Designing a minibinder against a Chryseobacterium peptidase M41 domain

How does a small protein hold on to exposed beta strands? Their free backbone groups need hydrogen-bond partners to replace water, while the side chains around them mix greasy, polar and charged surfaces. That is the problem posed by our target, a peptidase M41 domain-containing protein from the Chryseobacterium group.

Here is the target: MNYYKEDELKKVLIHELGHFVAHQILFENFEYSEPINIGICYENEKYLGQVNARRRNNHPKRIAYPGQSNMQEFEDVASTLYGCIFQSIFTRIDVCNCYNSIDGSYDFSQIKLAFIEFGEDIEQYKDLFFSHFHILNQSEIPEMISQISLNDFFEPKPNNQYLILSRDVLNNSNIKKIIKIVTPMYLNFYKKIKKRNPTV

And here is the 78-residue starting binder: MDLTDEEVAEIAKELAGMTLEEWKARFGDNDNLIEMFKALAKSPDGVRAALKFYEGLRNGHPTEMTDEELEALEKAIE

The two are predicted to dock like this:
């Protein structure tokens, strides 16, 4: 079965799965919104994706004005990083190149805004970000990501048709295993970001 | 980004007035995507879901939707 621009579609799926996994861990361990499904759209000769989440009523999202980060707390930087982390593991392209590309430049812009908004210095955190990426890249996660199949998430269309992922993300056995393995590493990373107290 | 009912109604009117050529200019020859957005444009919750989905494609973080917006999206995707 064939997908239109299959390699690009899988790359976008893996990027969004990075965000999904991180947010599922936040939902399970903290009072974050529940990720529900992944939507992917083919527009302007490229695939774009996003995670749909159920609105959190007991922890309402802060209104983000122009020039403000879309993050509720600075520690959400950890989850925003995960799109390019998963994508870079999958593509074997350096994670910094992902953040400098159209695939991750918006995520990176949100991280930069979070650093400015919360008065944090990104140079104080780079060692944590690279160390965490290294830990994941040396784990079982790269092999598990390589085993992800487009067929598990949506039906193939041979033309440039839009495909939406709305079900079975959390019920997918590979995703369940990834979440189980990533959770302790993610929580440790999240705590390290939360504890970092630069004297600037 | 919570739009007023008046803003949602104006957007719904604009979407309902789009020609097939205008839909294809935005989404290409993707009939499933075009039909999904047309279905979403028929209700206020559908319009809100469509706008949030489209904005989310640009944001790179999970897009928070109400239960009604999620239901509208799921029905349109069918």
């Amino acid at each position: 079965m064939n997908y239109y621009k299959e390699d690009e579609l899988k790359k976008v799926l893996i990027h969004e799965l990075g965000h999904f996994v991180a947010h599922q861990i936040l939902f399970e361990n903290f009072e974050y919104s529940e990720p529900i499904n992944i939507g992917i759209c083919y527009e302007n000769e490229k695939y774009l994706g996003q995670v749909n989440a159920r609105r959190r009523n007991n922890h309402p999202k802060r209104i983000a004005y122009p020039g403000q980060s879309n993050m509720q707390e600075f520690e959400d930087v950890a989850s925003t990083l995960y799109g390019c982390i998963f994508q870079s593991i999958f593509t074997r392209i350096d994670v910094c190149n992902c953040y400098n590309s159209i695939d991750g430049s918006y995520d990176f812009s949100q991280i930069k805004l979070a650093f400015i908004e919360f008065g944090e210095d990104i140079e104080q955190y780079k060692d944590l970000f690279f160390s965490h990426f290294h830990i994941l890249n040396q784990s079982e996660i790269p092999e598990m990501i390589s085993q992800i199949s487009l067929n598990d998430f949506f039906e193939p269309k041979p033309n440039n048709q839009y495909l939406i992922l709305s079900r079975d993300v959390l019920n997918n056995s590979n995703i369940k295993k990834i979440i189980k393995i990533v959770t302790p590493m993610y929580l440790n990373f999240y705590k390290k970001i939360k504890k970092r107290n630069p004297t600037v | 980004m919570d739009l007023t009912d008046e803003e949602v109604a104006e957007i719904a009117k604009e979407l309902a007035g789009m020609t097939l050529e205008e839909w294809k200019a935005r989404f290409g020859d993707n009939d499933n995507l075009i039909e999904m957005f047309k279905a979403l444009a028929k209700s206020p919750d559908g319009v809100r879901a469509a706008l949030k989905f489209y904005e989310g494609l640009r944001n790179g973080h999970p897009t928070e939707m109400t239960d009604e917006e999620l239901e509208a999206l799921e029905k349109a995707i069918e």

The binder pairs a short strand, residues 63 to 65, with the backbone of target V51, A53 and R55, while its helices and loops touch the surrounding surface. Every structure and outcome here is computed, not measured. Each mutant is made from the best binder so far, the incumbent, and compared with it.

We begin with D29I and L57F. Loop residue D29 has no steady target contact, while helical L57 rests against target C41, L48, G49 and Q50. This mutant is expected to bind about as well as the incumbent, which stays. I29 finds no partner, and F57 adds target G39 and I40 without evident benefit.

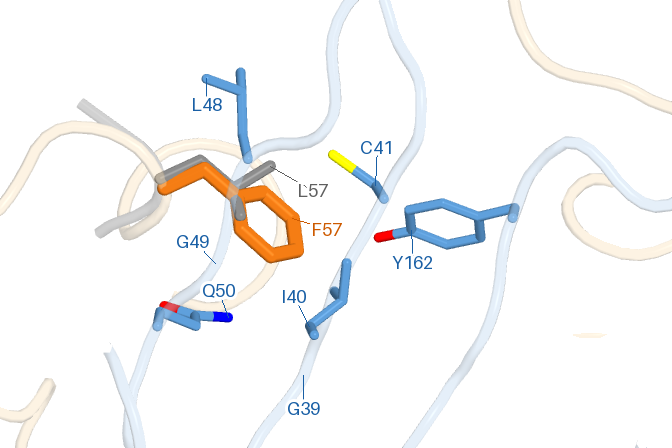
L57F beside target G39, I40, C41 and Q50, with the old side chain gray, the new one orange and target residues blue. Here and below, any dashes link polar atoms that lie close in one sampled model; the text goes by what most predictions agree on, which may be fewer bonds.

Next come H61N and T63L. H61 touches target N70, and T63, in the paired strand, hydrogen-bonds to target Q50. Predicted binding holds, and the incumbent stays. N61 only grazes the target, and L63 keeps the pairing but loses the bond to target Q50. The binder shifts, forming hydrogen bonds to target Y42 and Q161 that may compensate.

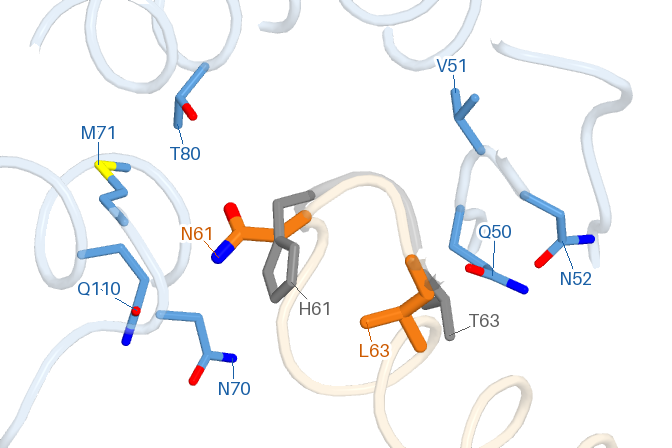
H61N and T63L near target Q50, V51 and N70.

Now take P62T and I77Q. P62, just before the strand, brushes target V51; I77, in the terminal helix, makes no lasting contact. Carrying both, the binder is predicted to bind far better, and it becomes the incumbent. T62 settles against target H23 and V51, Q77 reaches target I164, and binder N30 gains a hydrogen bond to the backbone of target Y42. Replacing rigid proline may help the strand seat itself, though either mutation could be responsible.

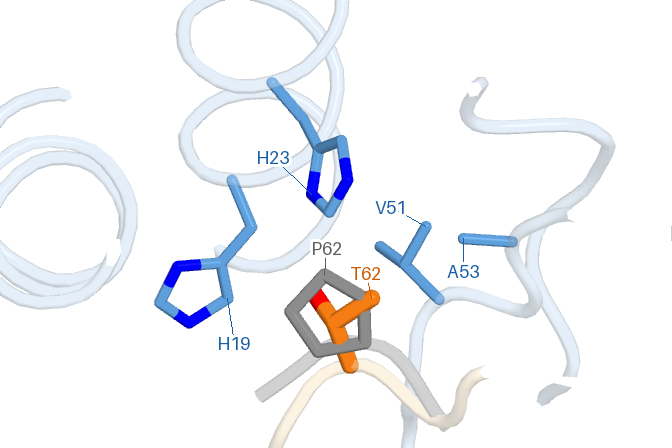
P62T among target H19, H23, V51 and A53.

Consider D31H and T63S. Helical D31 skims target Q161, and T63 bonds to target Q50. The modelled complex is likely looser than the incumbent's. S63 keeps its hydrogen bonds, but H31 has no steady partner, and binder H61 and L70 lose target Y106 and I36, respectively. Those indirect losses may be the cost.

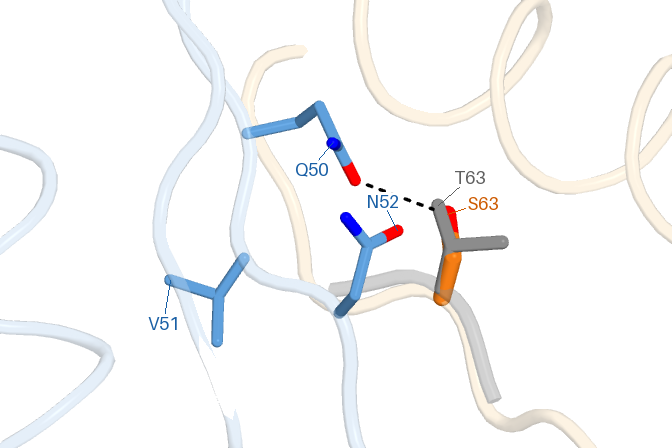
T63S beside target Q50, V51 and N52.

The binder is next altered by L57A and E64Q. L57 covers the patch around target C41, while strand residue E64 bonds to target S33 and touches target R55. The predicted grip is greatly loosened. A57 hardly reaches its patch, and Q64 loses both the hydrogen bond and target R55. Lost nonpolar burial and lost negative charge near an arginine could both contribute.

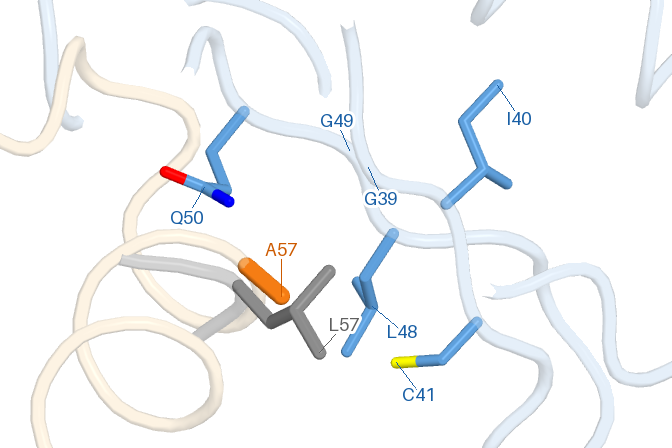
L57A facing target C41, L48, G49 and Q50.

With N32D and T63V, we change a helical asparagine lying against target Q161 and the threonine bonded to target Q50. The mutant is expected to fall short of the incumbent. D32 gains a salt bridge to target K157, but V63, lacking a hydroxyl, keeps only the backbone pairing. Losing that polar partner for target Q50 may outweigh the new charge pair.

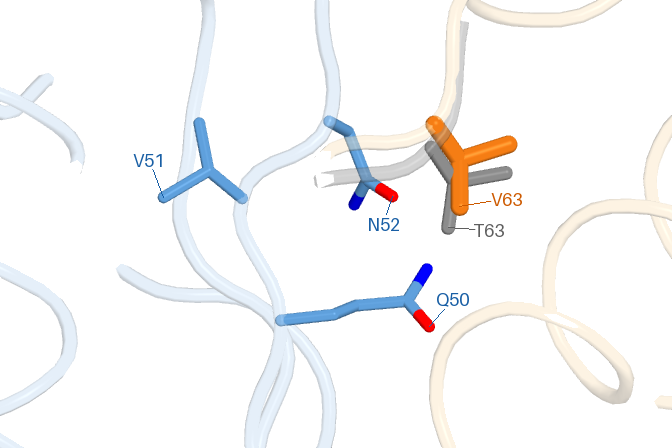
T63V beside target Q50, V51 and N52.

D31N, M65W and L70I arrive together. D31 grazes target Q161, M65 pairs with target A53 and R55, and helical L70 leans on target I36 and R54. Computed binding worsens. N31 and I70 keep similar contacts, and W65 adds a hydrogen bond to target N52. However, binder D2 loses its salt bridge to target R55, and other packing slips, perhaps to accommodate the bulky tryptophan.

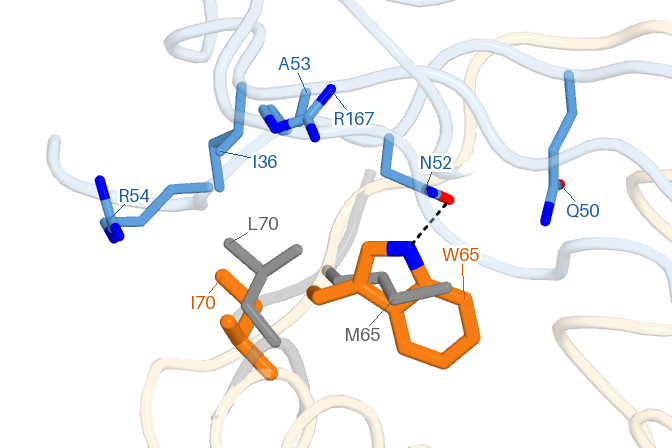
M65W and L70I near target I36, N52, A53 and R54.

What about M36L and L70A? Helical M36 has no settled contact, whereas L70 lies on target I36 and R54. This binder is predicted to bind far worse than the incumbent. L36 picks up target L163, but A70 scarcely reaches either old partner. Alanine is probably too short to cover the isoleucine and the arginine's hydrocarbon stem.

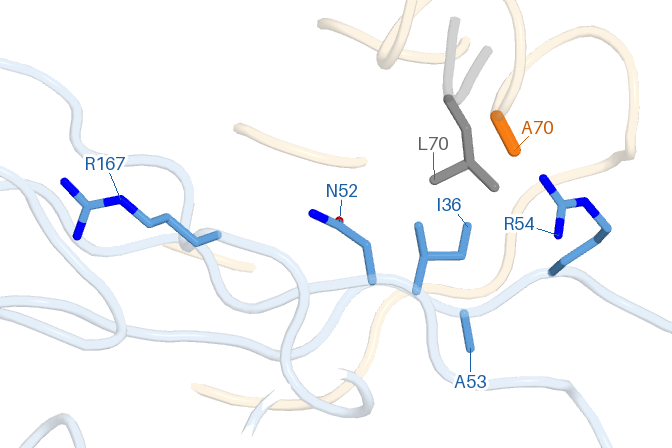
L70A facing target I36 and R54.

We turn to N30L and N32E. Loop residue N30 touches target C41 and Q161 and bonds to the backbone of target Y42; N32 also meets target Q161. The predicted complex is much looser. E32 touches target Q161 and Y162, while L30 merely rests on target E43. Leucine's side chain cannot hydrogen-bond, so the loop plausibly loses an anchor.

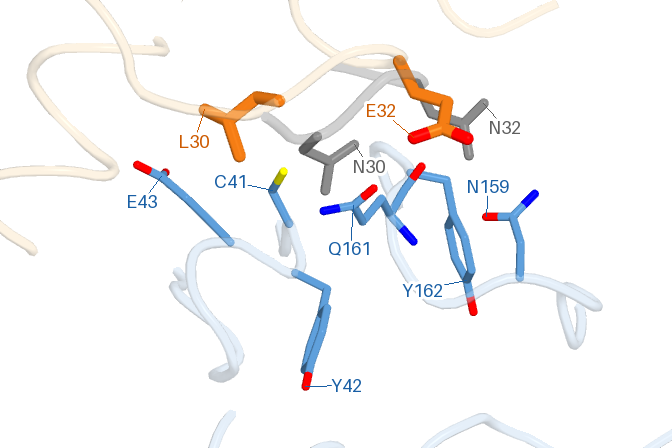
N30L and N32E near target Y42, E43, Q161 and Y162.

Now the binder takes D31N and L70P, changing a light contact with target Q161 and the leucine on target I36 and R54. Its computed grip weakens sharply. No reliable bound arrangement emerges, so we have no contacts to read. Proline lacks the backbone hydrogen a helix needs, and may disrupt this one.

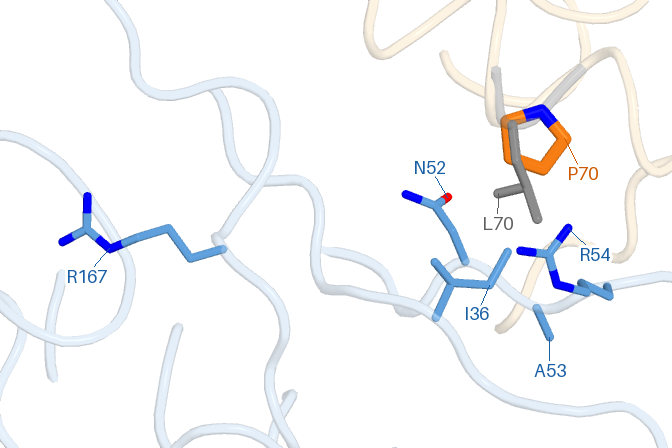
L70P with target I36 and R54.

N32A and E64Q alter the residue against target Q161 and the glutamate beside target S33 and R55. This mutant is expected to trail the incumbent. A32 only brushes target Q161 and L163, while Q64 this time keeps the bond to target S33 and still touches target R55. Reduced packing or the missing charge could explain the decline.

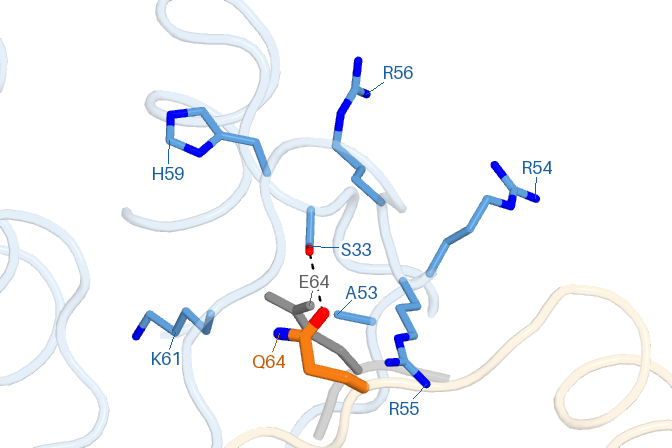
E64Q near target S33 and R55.

Next are N32L, E64R and L73N. N32 meets target Q161, E64 sits by target S33 and R55, and helical L73 grazes target N52. Predicted binding worsens greatly, and the binder cannot be placed with confidence. Repulsion between binder R64 and target R55 is one possibility, but we cannot separate the three mutations.

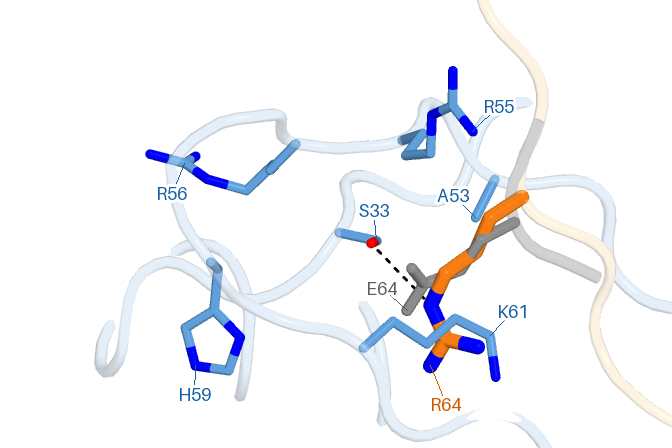
E64R with target S33, R55, R56 and K61.

Take L57Q and T62H. L57 occupies the patch around target C41, and T62 touches target H23 and V51. With these, the binder is modelled to bind worse. H62 keeps the same partners, and Q57 hydrogen-bonds to target Q50. That bonding may not repay the cost of pulling an amide out of water.

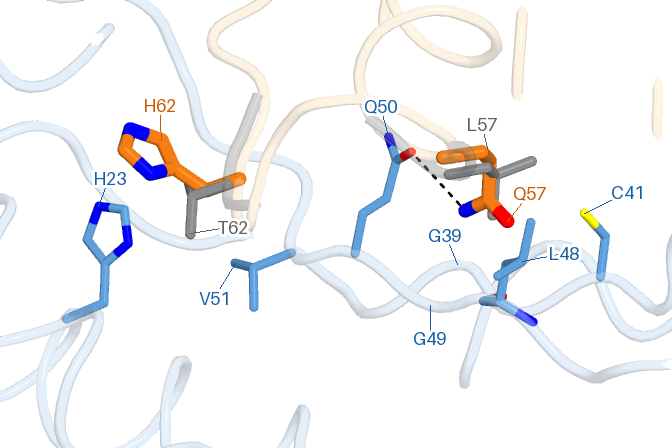
L57Q and T62H near target H23, C41, Q50 and V51.

N32D, N59L and T63S come together. N32 touches target Q161, helical N59 lies against target Y106, and T63 bonds to target Q50. The predicted complex is tighter, and all three pass into the new incumbent. D32 forms a salt bridge with target K157, L59 rests on the tyrosine, and S63 preserves its hydrogen bonds. N32D and T63S each appeared in a weaker mutant, so leucine's fit to the aromatic ring, or the combination, may be what helps.

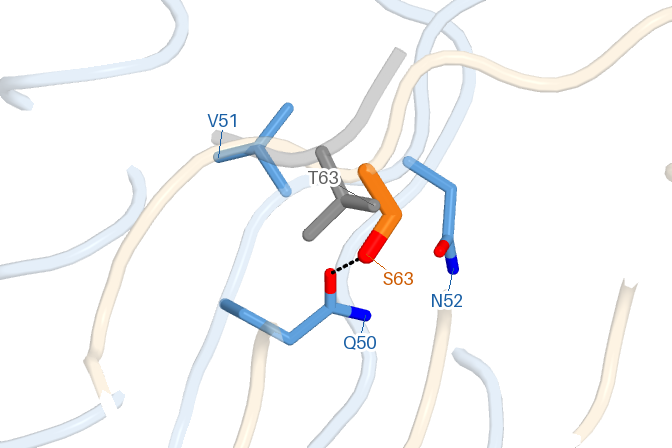
T63S alongside target Q50, V51 and N52.

The binder now receives Y54F, H61L and Q77L. Y54 skims target E43, H61 lightly meets target Y106 and nearby residues, and Q77 bonds to the backbone of target L165. Its modelled grip is much weakened. F54 changes little, L61 packs against target Y106, and L77 still touches target L165 but cannot make the hydrogen bond. Removing polar groups is a plausible cause.

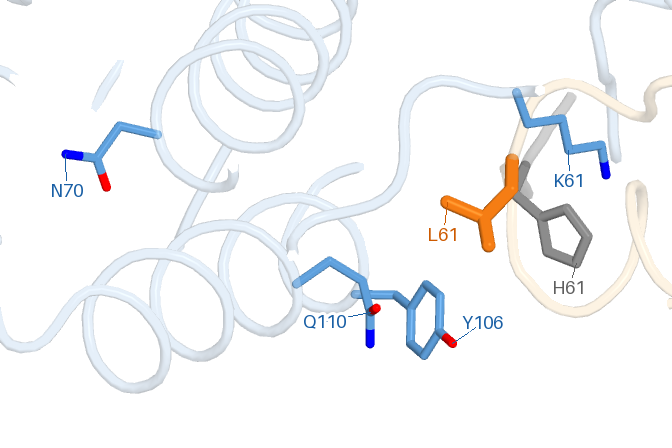
H61L near target N70, Y106 and Q110.

F53V and L57M share a helix. F53 spans target G39, Q50, N52, I164 and L165, next to L57 on its patch around target C41. This mutant is expected to fall far below the incumbent. V53 barely reaches target Q50 and N52, while M57 trades target L48 and G49 for G39 and I40. Valine's small size and poor fit to helices may matter, as may methionine's flexibility.

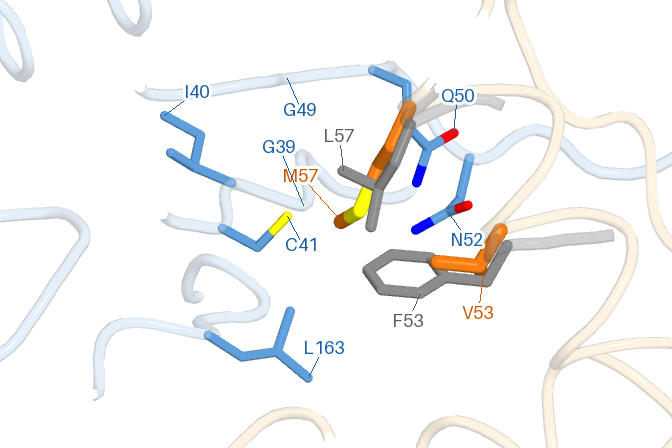
F53V and L57M facing target G39, C41, Q50 and N52.

Then we have F37L and F53L. Helical F37 has no steady target contact, while F53 spreads from target G39 and Q50 across to I164 and L165. Carrying both leucines, the binder is predicted to bind better, and it becomes the incumbent. Local contacts do not explain this, since L37 stays disengaged and L53 touches only lightly. Binder N30 and D31 gain hydrogen bonds to target Y162 and Q161, respectively, suggesting that the helices settle differently.

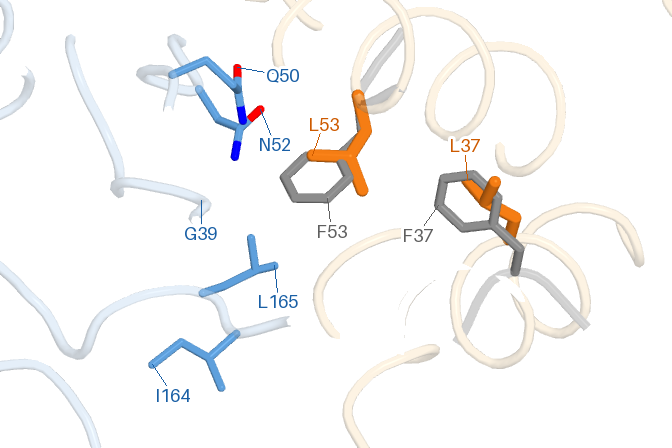
F37L and F53L with target Q50, N52, I164 and L165.

Consider N30I and T62W. N30 now hydrogen-bonds to target Y42, E43 and Y162, and T62 sits against target H23 and V51. The computed complex is likely far looser. I30 packs nearby but loses those bonds, while W62 extends to target P35 and A53. As with N30L, a lost polar anchor is a reasonable suspect, although tryptophan's bulk may contribute.

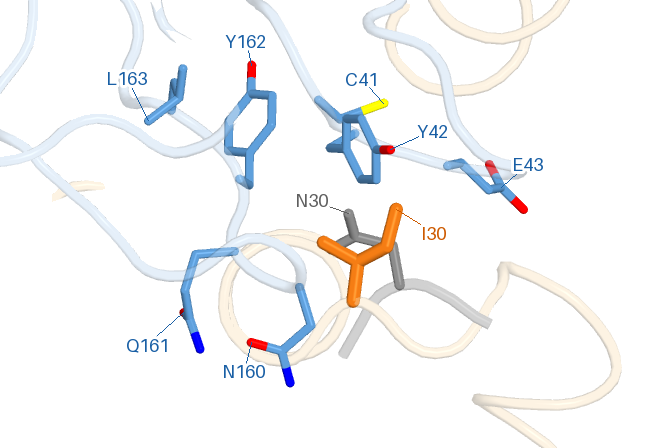
N30I among target C41, Y42, E43, Q161 and Y162.

The best design therefore carries N32D, F37L, F53L, N59L, P62T, T63S and I77Q. It is predicted to bind far better than the starting binder, with a confidently modelled interface.

Its sequence is: MDLTDEEVAEIAKELAGMTLEEWKARFGDNDDLIEMLKALAKSPDGVRAALKLYEGLRLGHTSEMTDEELEALEKAQE

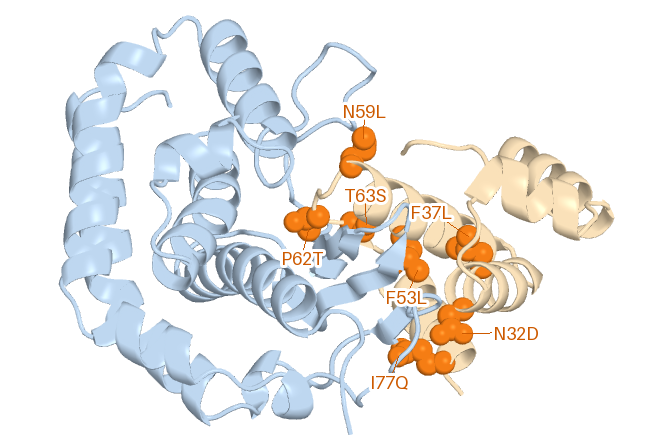
The whole final complex, with the target pale blue, the binder pale orange and side chains that differ from the start as orange spheres.

So what does this target want? Mutations always came in groups, so preferences at single positions are inferences. The predictions favor a paired binder strand at 63 to 65, preceded by threonine against target H23 and V51. They favor a small hydroxyl side chain at binder 63 for target Q50, and glutamate at binder 64 near target S33 and R55.

Around that strand, they favor binder leucines at 57 on the target C41 patch, at 59 on target Y106, and at 70 on target I36 and R54, along with the leucine pair at binder 37 and 53. Among the binder's polar residues, they favor N30 for the backbone of target Y42 and Y162, D32 opposite target K157, H61 by target Y106, and Q77 by target L165. Binder D67, never varied, keeps a salt bridge to target R54.

On the binder, the predictions argue against hydrophobic residues at 30, alanine or glutamine at 57, valine at 53, alanine or proline at 70, and removing or reversing the charge at 64. Overall, they favor preserving the polar anchors and the leucine packing together over simply adding contacts.